# Editing a nanobody against a bacterial thioredoxin domain-containing protein

The nanobody covers a surface made of helices, the edge of a strand and a loop near the end of the target chain. The target is a bacterial thioredoxin domain-containing protein, possibly one domain of it.

Target sequence: MGEAMIHEITDENFESEVMDAGTPCIIEFTSDWCVLCKDMVPAFEKVAEELGDKVKFCNVDTGKQRKLGITFAVGSLPYVVYVANGEMTPLFDELVSVDRLRERVQFMLDGGEVATTRPVNLAHLHR

Starting nanobody: QVQLVESGGGLVQPGGSLRLSCVDSRSLISKSVMNWYRQAPGKERELVAALLGGGITAYADSVKGRFTISRDNAKNTVYLQMRDLKPEDTAVYYCNLLIVETGEYSPWGQGTQVTVSS

Co-folded model of the target and the binder:
């Protein structure tokens, strides 16, 4: 495993590391009890090695960072979002392959249009 | 008890524009994720835009590039600027807060009707 270029994001450093980064960010929300998150690690690290010079790869531990978990309306894990120019775009709310992750991240970097993928929304309605 | 009031809806032709407003006199906007939802007849209420703490925005795929959420903290108001409206955008539009401290949503208001017809 090469040296990871995945930045740990906290409730305290979110603005400096993400909002003020000057580059697009990919944020994966995970927790220690999330079994599927462990299966996502190789894919996330591989794409970070490939595209880390174009987009900042980040992790938020939702077990520790409660404000960020609430702010991004994190439901299921792993959850992956793209943040650029003050806008957040959900990418995945499930485990995905390295090829799927690479394809989607590259699509966003290429100026991604409105996609007709399965919707992954920030918040769910009250019932 | 938080109560939000939506306004600015109306009847427009396809391609038209409207600006919705959501006013909160309790000043909870800076502590909350502000959301716009819509509900078309026979459909479930769906999120269309959100304004997160720190100023990050998010949009449903169906409205990206056409809708813009913004806020004016001095007026405790959140806006939804809608451009290039389509018949599919016809719905009652609602705003609410997700209070970051508690994770709880505000109650639903009456909403404001947007009708897009040729």
């Amino acid at each position: 495993m090469g040296e990871a270029m995945i930045h740990e994001i906290t409730d305290e450093n979110f603005e400096s590391e993400v909002m003020d980064a000057g580059t697009p960010c990919i944020i994966e929300f995970t927790s220690d009890w999330c079994v599927l998150c462990k299966d996502m690690v190789p894919a996330f690290e591989k794409v970070a090695e490939e595209l880390g010079d174009k987009v900042k790869f980040c992790n938020v531990d939702t077990g520790k960072q409660r404000k960020l978990g609430i702010t991004f309306a994190v439901g299921s894990l792993p959850y992956v979002v793209y943040v650029a120019n003050g806008e957040m775009t959900p990418l995945f709310d499930e485990l995905v392959s390295v090829d799927r992750l690479r394809e989607r991240v590259q699509f966003m970097l290429d100026g991604g249009e409105v996609a007709t993928t399965r919707p992954v929304n920030l918040a769910h309605l009250h019932r | 008890q938080v109560q939000l009031v939506e306004s600015g809806g109306g009847l427009v032709q396809p391609g038209g524009s409207l600006r919705l407003s959501c006013v909160d006199s309790r000043s909870l906007i800076s502590k909350s994720v502000m959301n716009w939802y819509r509900q078309a007849p026979g459909k479930e209420r769906e999120l269309v835009a959100a304004l997160l703490g720190g100023g990050i925005t998010a949009y449903a795929d169906s409205v990206k590039g056409r809708f813009t959420i913004s806020r004016d903290n001095a007026k405790n108001t959140v806006y939804l600027q809608m451009r290039d409206l389509k018949p599919e955008d016809t719905a009652v539009y609602y705003c609410n807060l997700l209070i970051v401290e508690t994770g709880e949503y505000s109650p639903w208001g009456q909403g404001t009707q947007v009708t897009v017809s040729s």

All structures and outcomes here are computed, with binding judged by scoring predicted complexes rather than by experiment. Numbering is sequential along each chain, not by an antibody scheme. Every edit is to the nanobody, and each round builds on the running best, initially the starting design.

## Round 1: Leu52 to Tyr, Tyr59 to Phe, Glu104 to Asp

In CDR2, Leu52 rests on the target's Thr71 and Phe72, and Tyr59 grazes its Glu87. Glu104 in CDR3 has no steady partner. The trio is predicted to be very damaging and is dropped. No reliable pose emerges, and no single edit can be blamed.

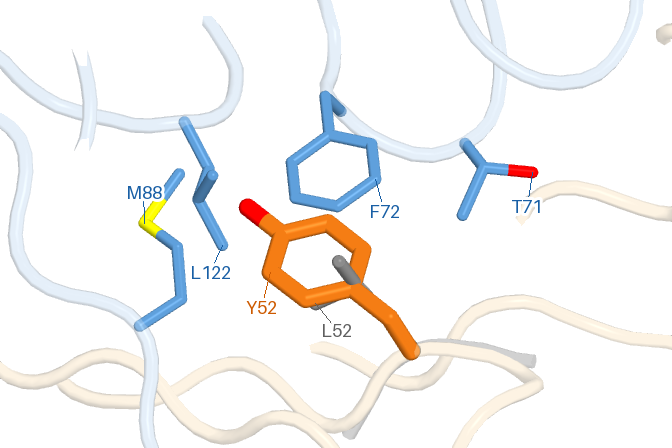
Leu52 to Tyr, overlaid on the earlier pose, with the old side chain gray, the new one orange and target Thr71, Phe72, Met88 and Leu122 blue. These views use one predicted model apiece and draw its polar contacts as dashes; the description keeps to bonds found in a majority of the models.

## Round 2: Val33 to Thr, Gly103 to Asn, Tyr105 to Asn

Val33 in CDR1 lies against the target's Thr71. In CDR3, Gly103 brushes its Ile70 and Tyr105 leans on its His126. Predicted affinity decreases sharply, so the starting design stays. The pose is uncertain, though making two packing residues more polar may contribute.

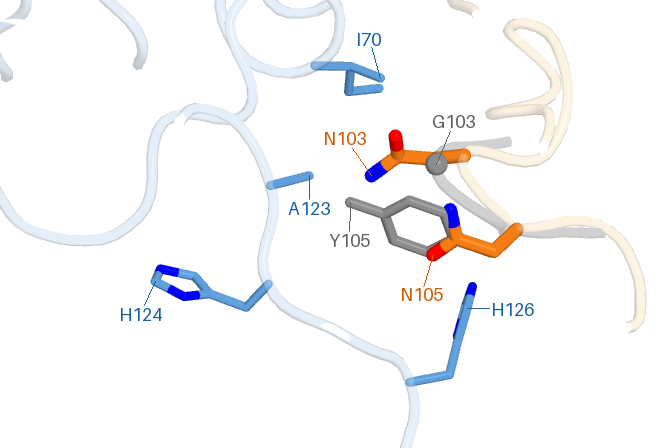
Gly103 to Asn and Tyr105 to Asn, overlaid on the earlier pose near target Ile70 and His126.

## Round 3: Gly53 to Gln, Gly55 to Pro, Tyr105 to Phe

The two CDR2 glycines lightly touch the target, Gly53 at Thr71 and Gly55 at Gly86, while Tyr105 meets its His126. This variant is predicted to bind worse and is set aside. Without a dependable pose, the effects of reshaping CDR2 and removing the tyrosine hydroxyl cannot be separated.

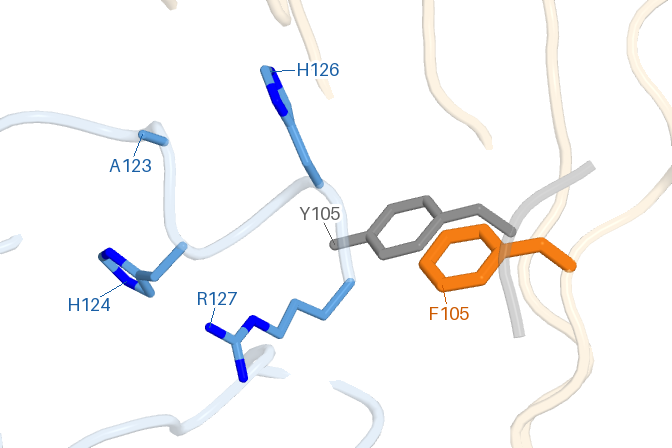
Tyr105 to Phe, with target His124, His126 and Arg127.

## Round 4: Leu52 to Asn

Leu52 offers a nonpolar surface to the target's Thr71 and Phe72. Asparagine is inferior by the score and is not kept. The model cannot place this variant reliably, but lost hydrophobic packing is a plausible cost in this version of the loop.

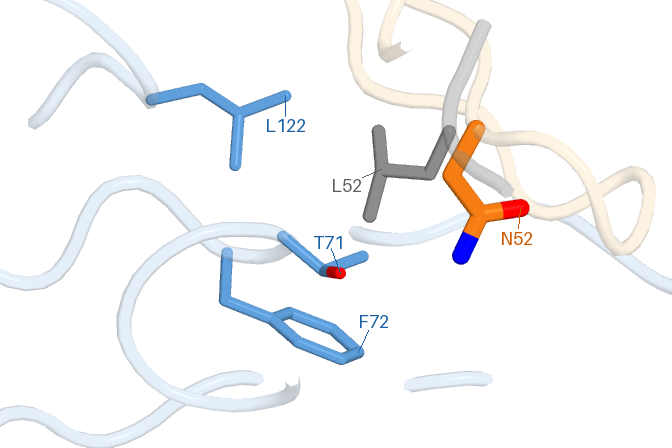
Leu52 to Asn, overlaid on the earlier pose beside target Thr71 and Phe72.

## Round 5: Val33 to Thr

Val33 touches the target's Thr71, and threonine swaps one of its methyl groups for a hydroxyl. The edit is predicted to be highly damaging, so valine stays. No trustworthy pose results. Since the shapes are similar, burying an unpaired hydroxyl may be the problem, and this edit could suffice to explain round 2.

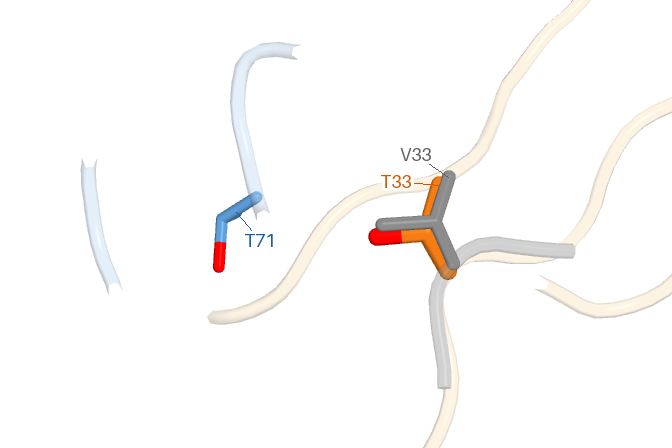
Val33 to Thr, overlaid on the earlier pose next to target Thr71.

## Round 6: Ile56 to Phe

Ile56 in CDR2 nestles among the target's Phe14, Met19, Glu87 and Met88. With phenylalanine, the nanobody is predicted to bind far worse, and the edit is discarded. The complex has no settled arrangement; the rigid ring is probably too bulky for this recess.

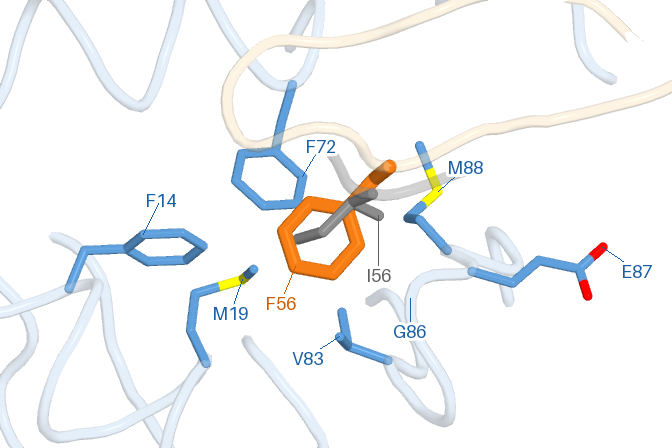
Ile56 to Phe, with target Phe14, Met19, Phe72 and Met88.

## Round 7: Gly53 to Phe

Gly53 only skims the target's Thr71. Phenylalanine is predicted to be tolerated, with no clear gain, and is not adopted. The ring reaches the target's Leu68 and Thr71, but the nanobody's Tyr105 loses the target's His126, so the changes may cancel.

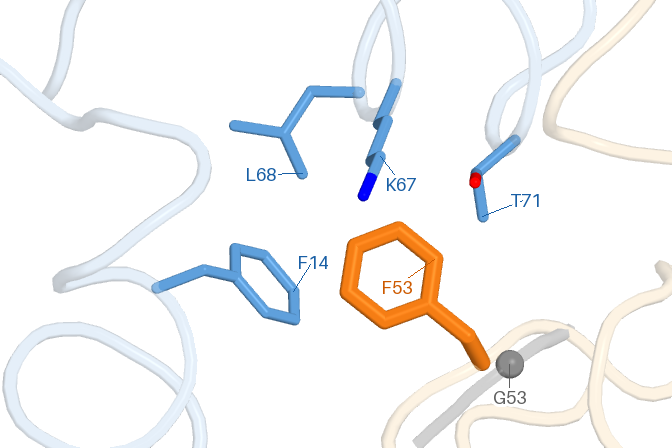
Gly53 to Phe, with target Phe14, Lys67, Leu68 and Thr71.

## Round 8: Leu52 to Asn, Gly54 to Phe, Ile99 to Ser

Leu52 contacts the target's Thr71 and Phe72, Gly54 grazes its Met19, and Ile99 in CDR3 brushes its Ile70. Predicted affinity increases greatly, and this variant becomes the running best.

Phe54 now lies against the target's Phe14, Leu68 and Thr71. Asn52 keeps Thr71 but gives up Phe72, which the nanobody's Ile56 picks up. Ser99 remains marginal, and Tyr105 loses the target's His126. Because Asn52 alone was unfavorable, covering a hydrophobic patch with Phe54 is the likeliest source of the gain, though no variant isolates it.

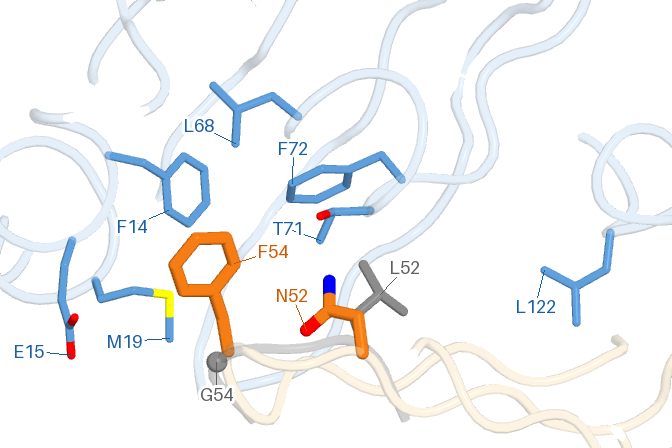
Gly54 to Phe and Leu52 to Asn, with target Phe14, Leu68, Thr71 and Phe72.

## Round 9: Ile56 to Leu

Ile56 now touches the target's Phe14, Met19, Phe72, Glu87 and Met88. Predicted affinity is about unchanged with leucine, so isoleucine stays. Leu56 trades the target's Phe14 for Val83 and Gly86, while the nanobody's Tyr59 slips off Glu87. The recess seems to accept either aliphatic shape at this size.

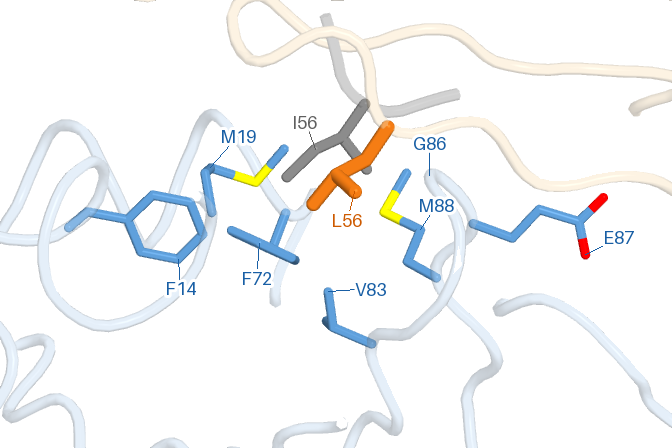
Ile56 to Leu, with target Phe14, Met19, Phe72, Val83 and Met88.

## Round 10: Gly53 to Pro

In the running best, Gly53 has no steady contact with the target. Proline is predicted to be advantageous and is carried forward. It only grazes the target's Thr71, so contacts do not explain the gain. Its ring may stiffen CDR2 in a useful shape.

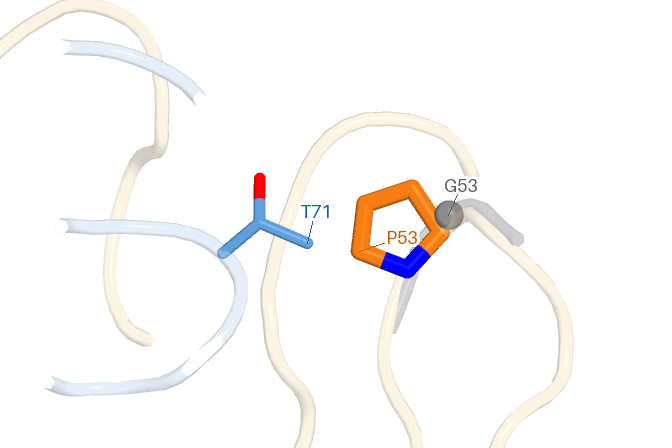
Gly53 to Pro, beside target Thr71.

## Round 11: Asn52 to Gln

Asn52 sits on the target's Thr71. The longer amide is level with it by the score and is not retained. Gln52 also reaches the target's Phe72, but the nanobody's Ile56 loses that contact, suggesting a simple exchange.

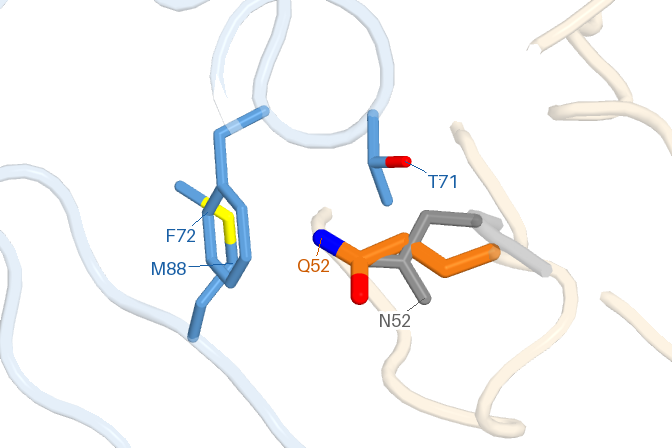
Asn52 to Gln, with target Thr71, Phe72 and Met88.

## Round 12: Ala58 to Tyr

Ala58 in CDR2 presents its methyl group to the target's Met88. The tyrosine variant is predicted to bind better and becomes the running best. Tyr58 keeps that contact and extends to the target's Pro90 and Leu122, probably covering nonpolar surface beyond alanine's reach.

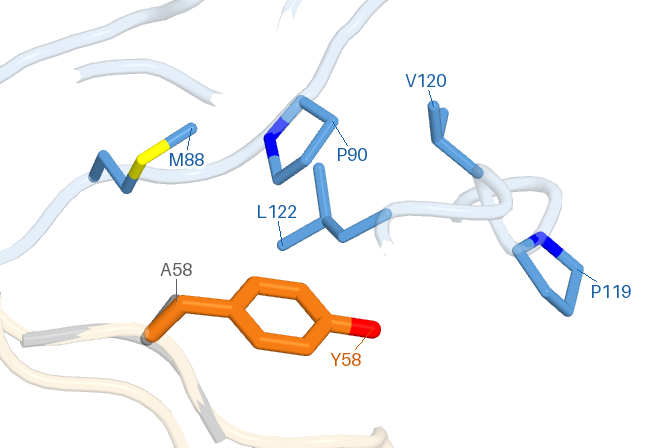
Ala58 to Tyr, with target Met88, Pro90 and Leu122.

## Round 13: Ile56 to Lys

Ile56 is surrounded by the target's Phe14, Met19, Phe72, Glu87 and Met88. Lysine is far inferior by the score and is rejected. No reliable pose is found. Despite the nearby glutamate, the site is mostly nonpolar, and burying a charge there is probably costly.

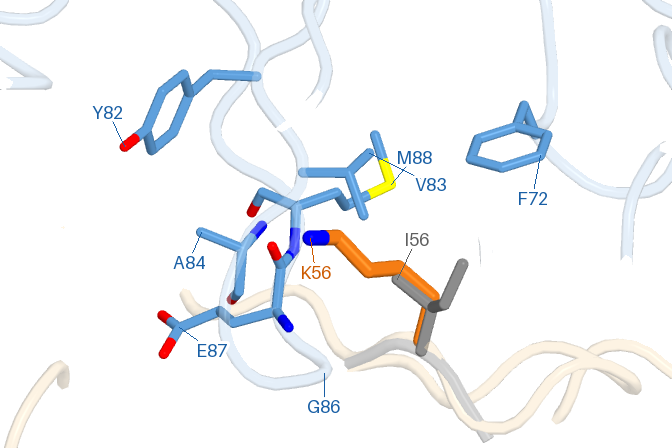
Ile56 to Lys, overlaid on the earlier pose among target Phe72, Val83, Glu87 and Met88.

## Round 14: Tyr58 to Arg, Glu101 to Tyr, Gly103 to Phe

Tyr58 covers the target's Met88, Pro90 and Leu122. In CDR3, Glu101 has a backbone hydrogen bond with the target's Arg66 and a salt bridge to its Lys67, while Gly103 brushes its Arg66 and Ile70. Predicted affinity decreases steeply, and the running best stands. The pose is unresolved; a charge on nonpolar surface, the lost salt bridge or added bulk could each contribute.

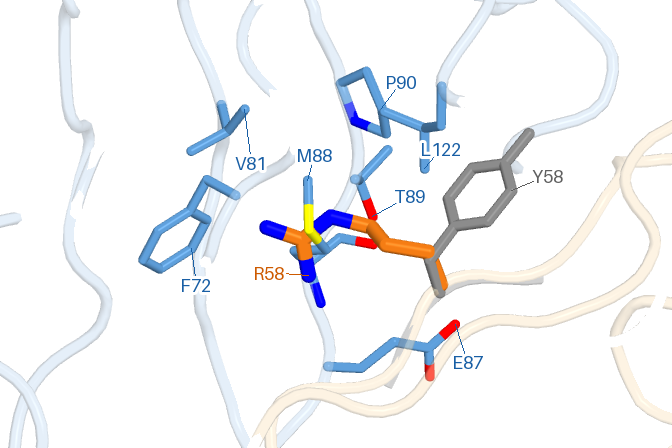
Tyr58 to Arg, overlaid on the earlier pose near target Met88, Pro90 and Leu122.

## Round 15: Phe54 to Leu, Thr57 to Asn, Tyr59 to Lys

Phe54 rests on the target's Phe14, Leu68 and Thr71. Thr57 hydrogen-bonds to the backbone of its Gly86 and Met88, and Tyr59 lies on its Glu87. Together the edits are predicted to be tolerated without improvement, and none is kept.

Leu54 exchanges the target's Leu68 for Phe72, and the nanobody's Asn52 gains a hydrogen bond to the target's Thr71 backbone. Asn57 preserves the backbone bonds and touches the target's Glu87. Lys59 forms a salt bridge with that glutamate, but the nanobody's Lys64 loses its own, so the bridge appears merely to change hands.

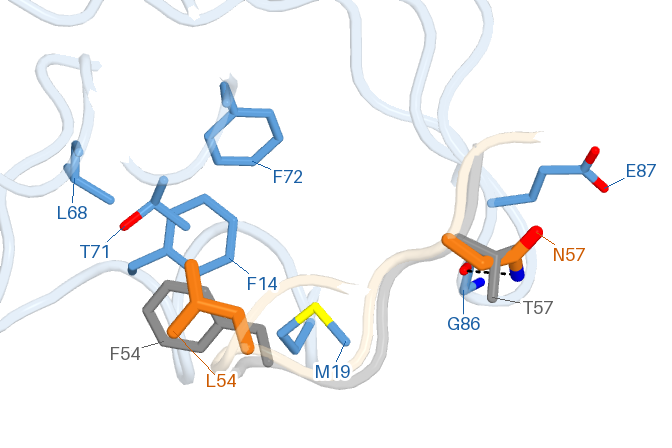
Phe54 to Leu and Thr57 to Asn, with target Phe14, Thr71, Phe72, Gly86 and Glu87.

## Round 16: Tyr105 to Leu

In the running best, Tyr105 lies against the target's Leu125 and His126. Leucine is predicted to be damaging, so tyrosine stays. Leu105 touches the target's Arg127 instead, and the framework's Trp108 also loses the target's His126. Tyrosine's broad side chain may help hold this loop against the nanobody.

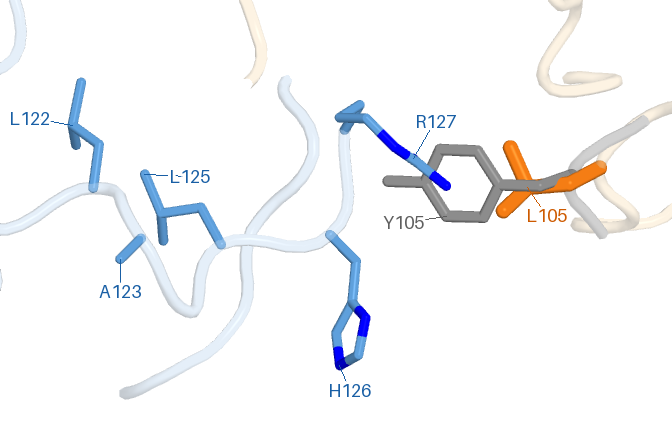
Tyr105 to Leu, with target Leu125, His126 and Arg127.

## Round 17: Ile56 to Lys, Thr57 to Gln, Tyr105 to Gln

Ile56 fills the recess by the target's Phe14 and Met88, Thr57 pairs with its backbone at Gly86 and Met88, and Tyr105 contacts its Leu125 and His126. This combination is predicted to bind much worse and is dropped. There is no dependable pose. Lys56 was very unfavorable alone, so little can be inferred about the glutamines.

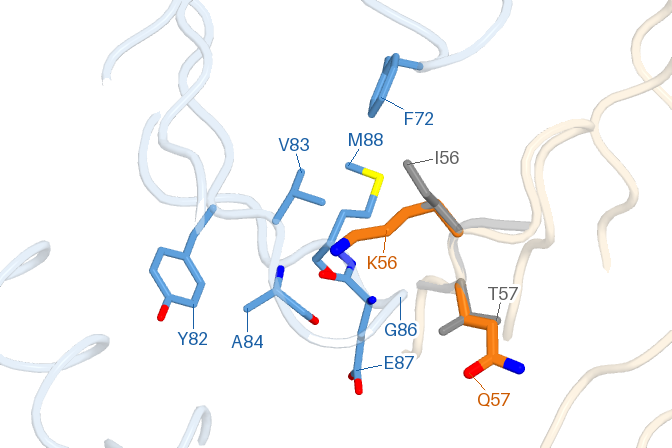
Ile56 to Lys and Thr57 to Gln, overlaid on the earlier pose near target Phe72, Gly86, Glu87 and Met88.

## The overall best design

The round 12 design is the overall best, carrying Leu52 to Asn, Gly53 to Pro, Gly54 to Phe, Ala58 to Tyr and Ile99 to Ser. It is predicted to bind far better than the start, with a confidently modelled interface.

Final nanobody: QVQLVESGGGLVQPGGSLRLSCVDSRSLISKSVMNWYRQAPGKERELVAALNPFGITYYADSVKGRFTISRDNAKNTVYLQMRDLKPEDTAVYYCNLLSVETGEYSPWGQGTQVTVSS

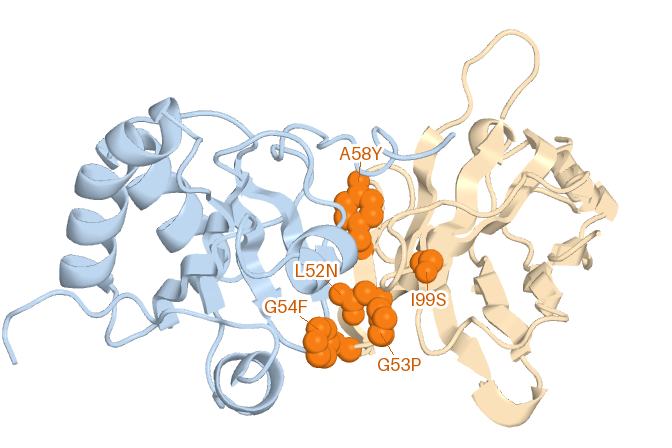
The whole final complex, with the target pale blue, the nanobody pale orange and side chains that differ from the start as orange spheres.

## What this target wants from a binder

The predictions favor hydrophobic coverage by CDR2. Position 54 suits phenylalanine against the target's Phe14, Leu68 and Thr71, with leucine tolerated alongside other edits. Position 56 needs a medium aliphatic side chain, isoleucine or leucine, while tyrosine at 58 spans the target's Met88, Pro90 and Leu122. Proline is favored at 53, perhaps for loop shape. Either amide serves at 52 in the remodelled loop, although asparagine alone was unfavorable.

Around this core, the best model keeps Val33 on the target's Thr71 and Tyr105 on its Leu125 and His126. It also has backbone pairing from Thr57 to the target's Gly86 and Met88, and salt bridges from Lys64 and Glu101 to the target's Glu87 and Lys67 respectively, though none of these polar contacts is tested alone.

The predictions argue against threonine at 33, phenylalanine or lysine at 56, and leucine at 105. They also show little reward for a new contact that displaces an existing one.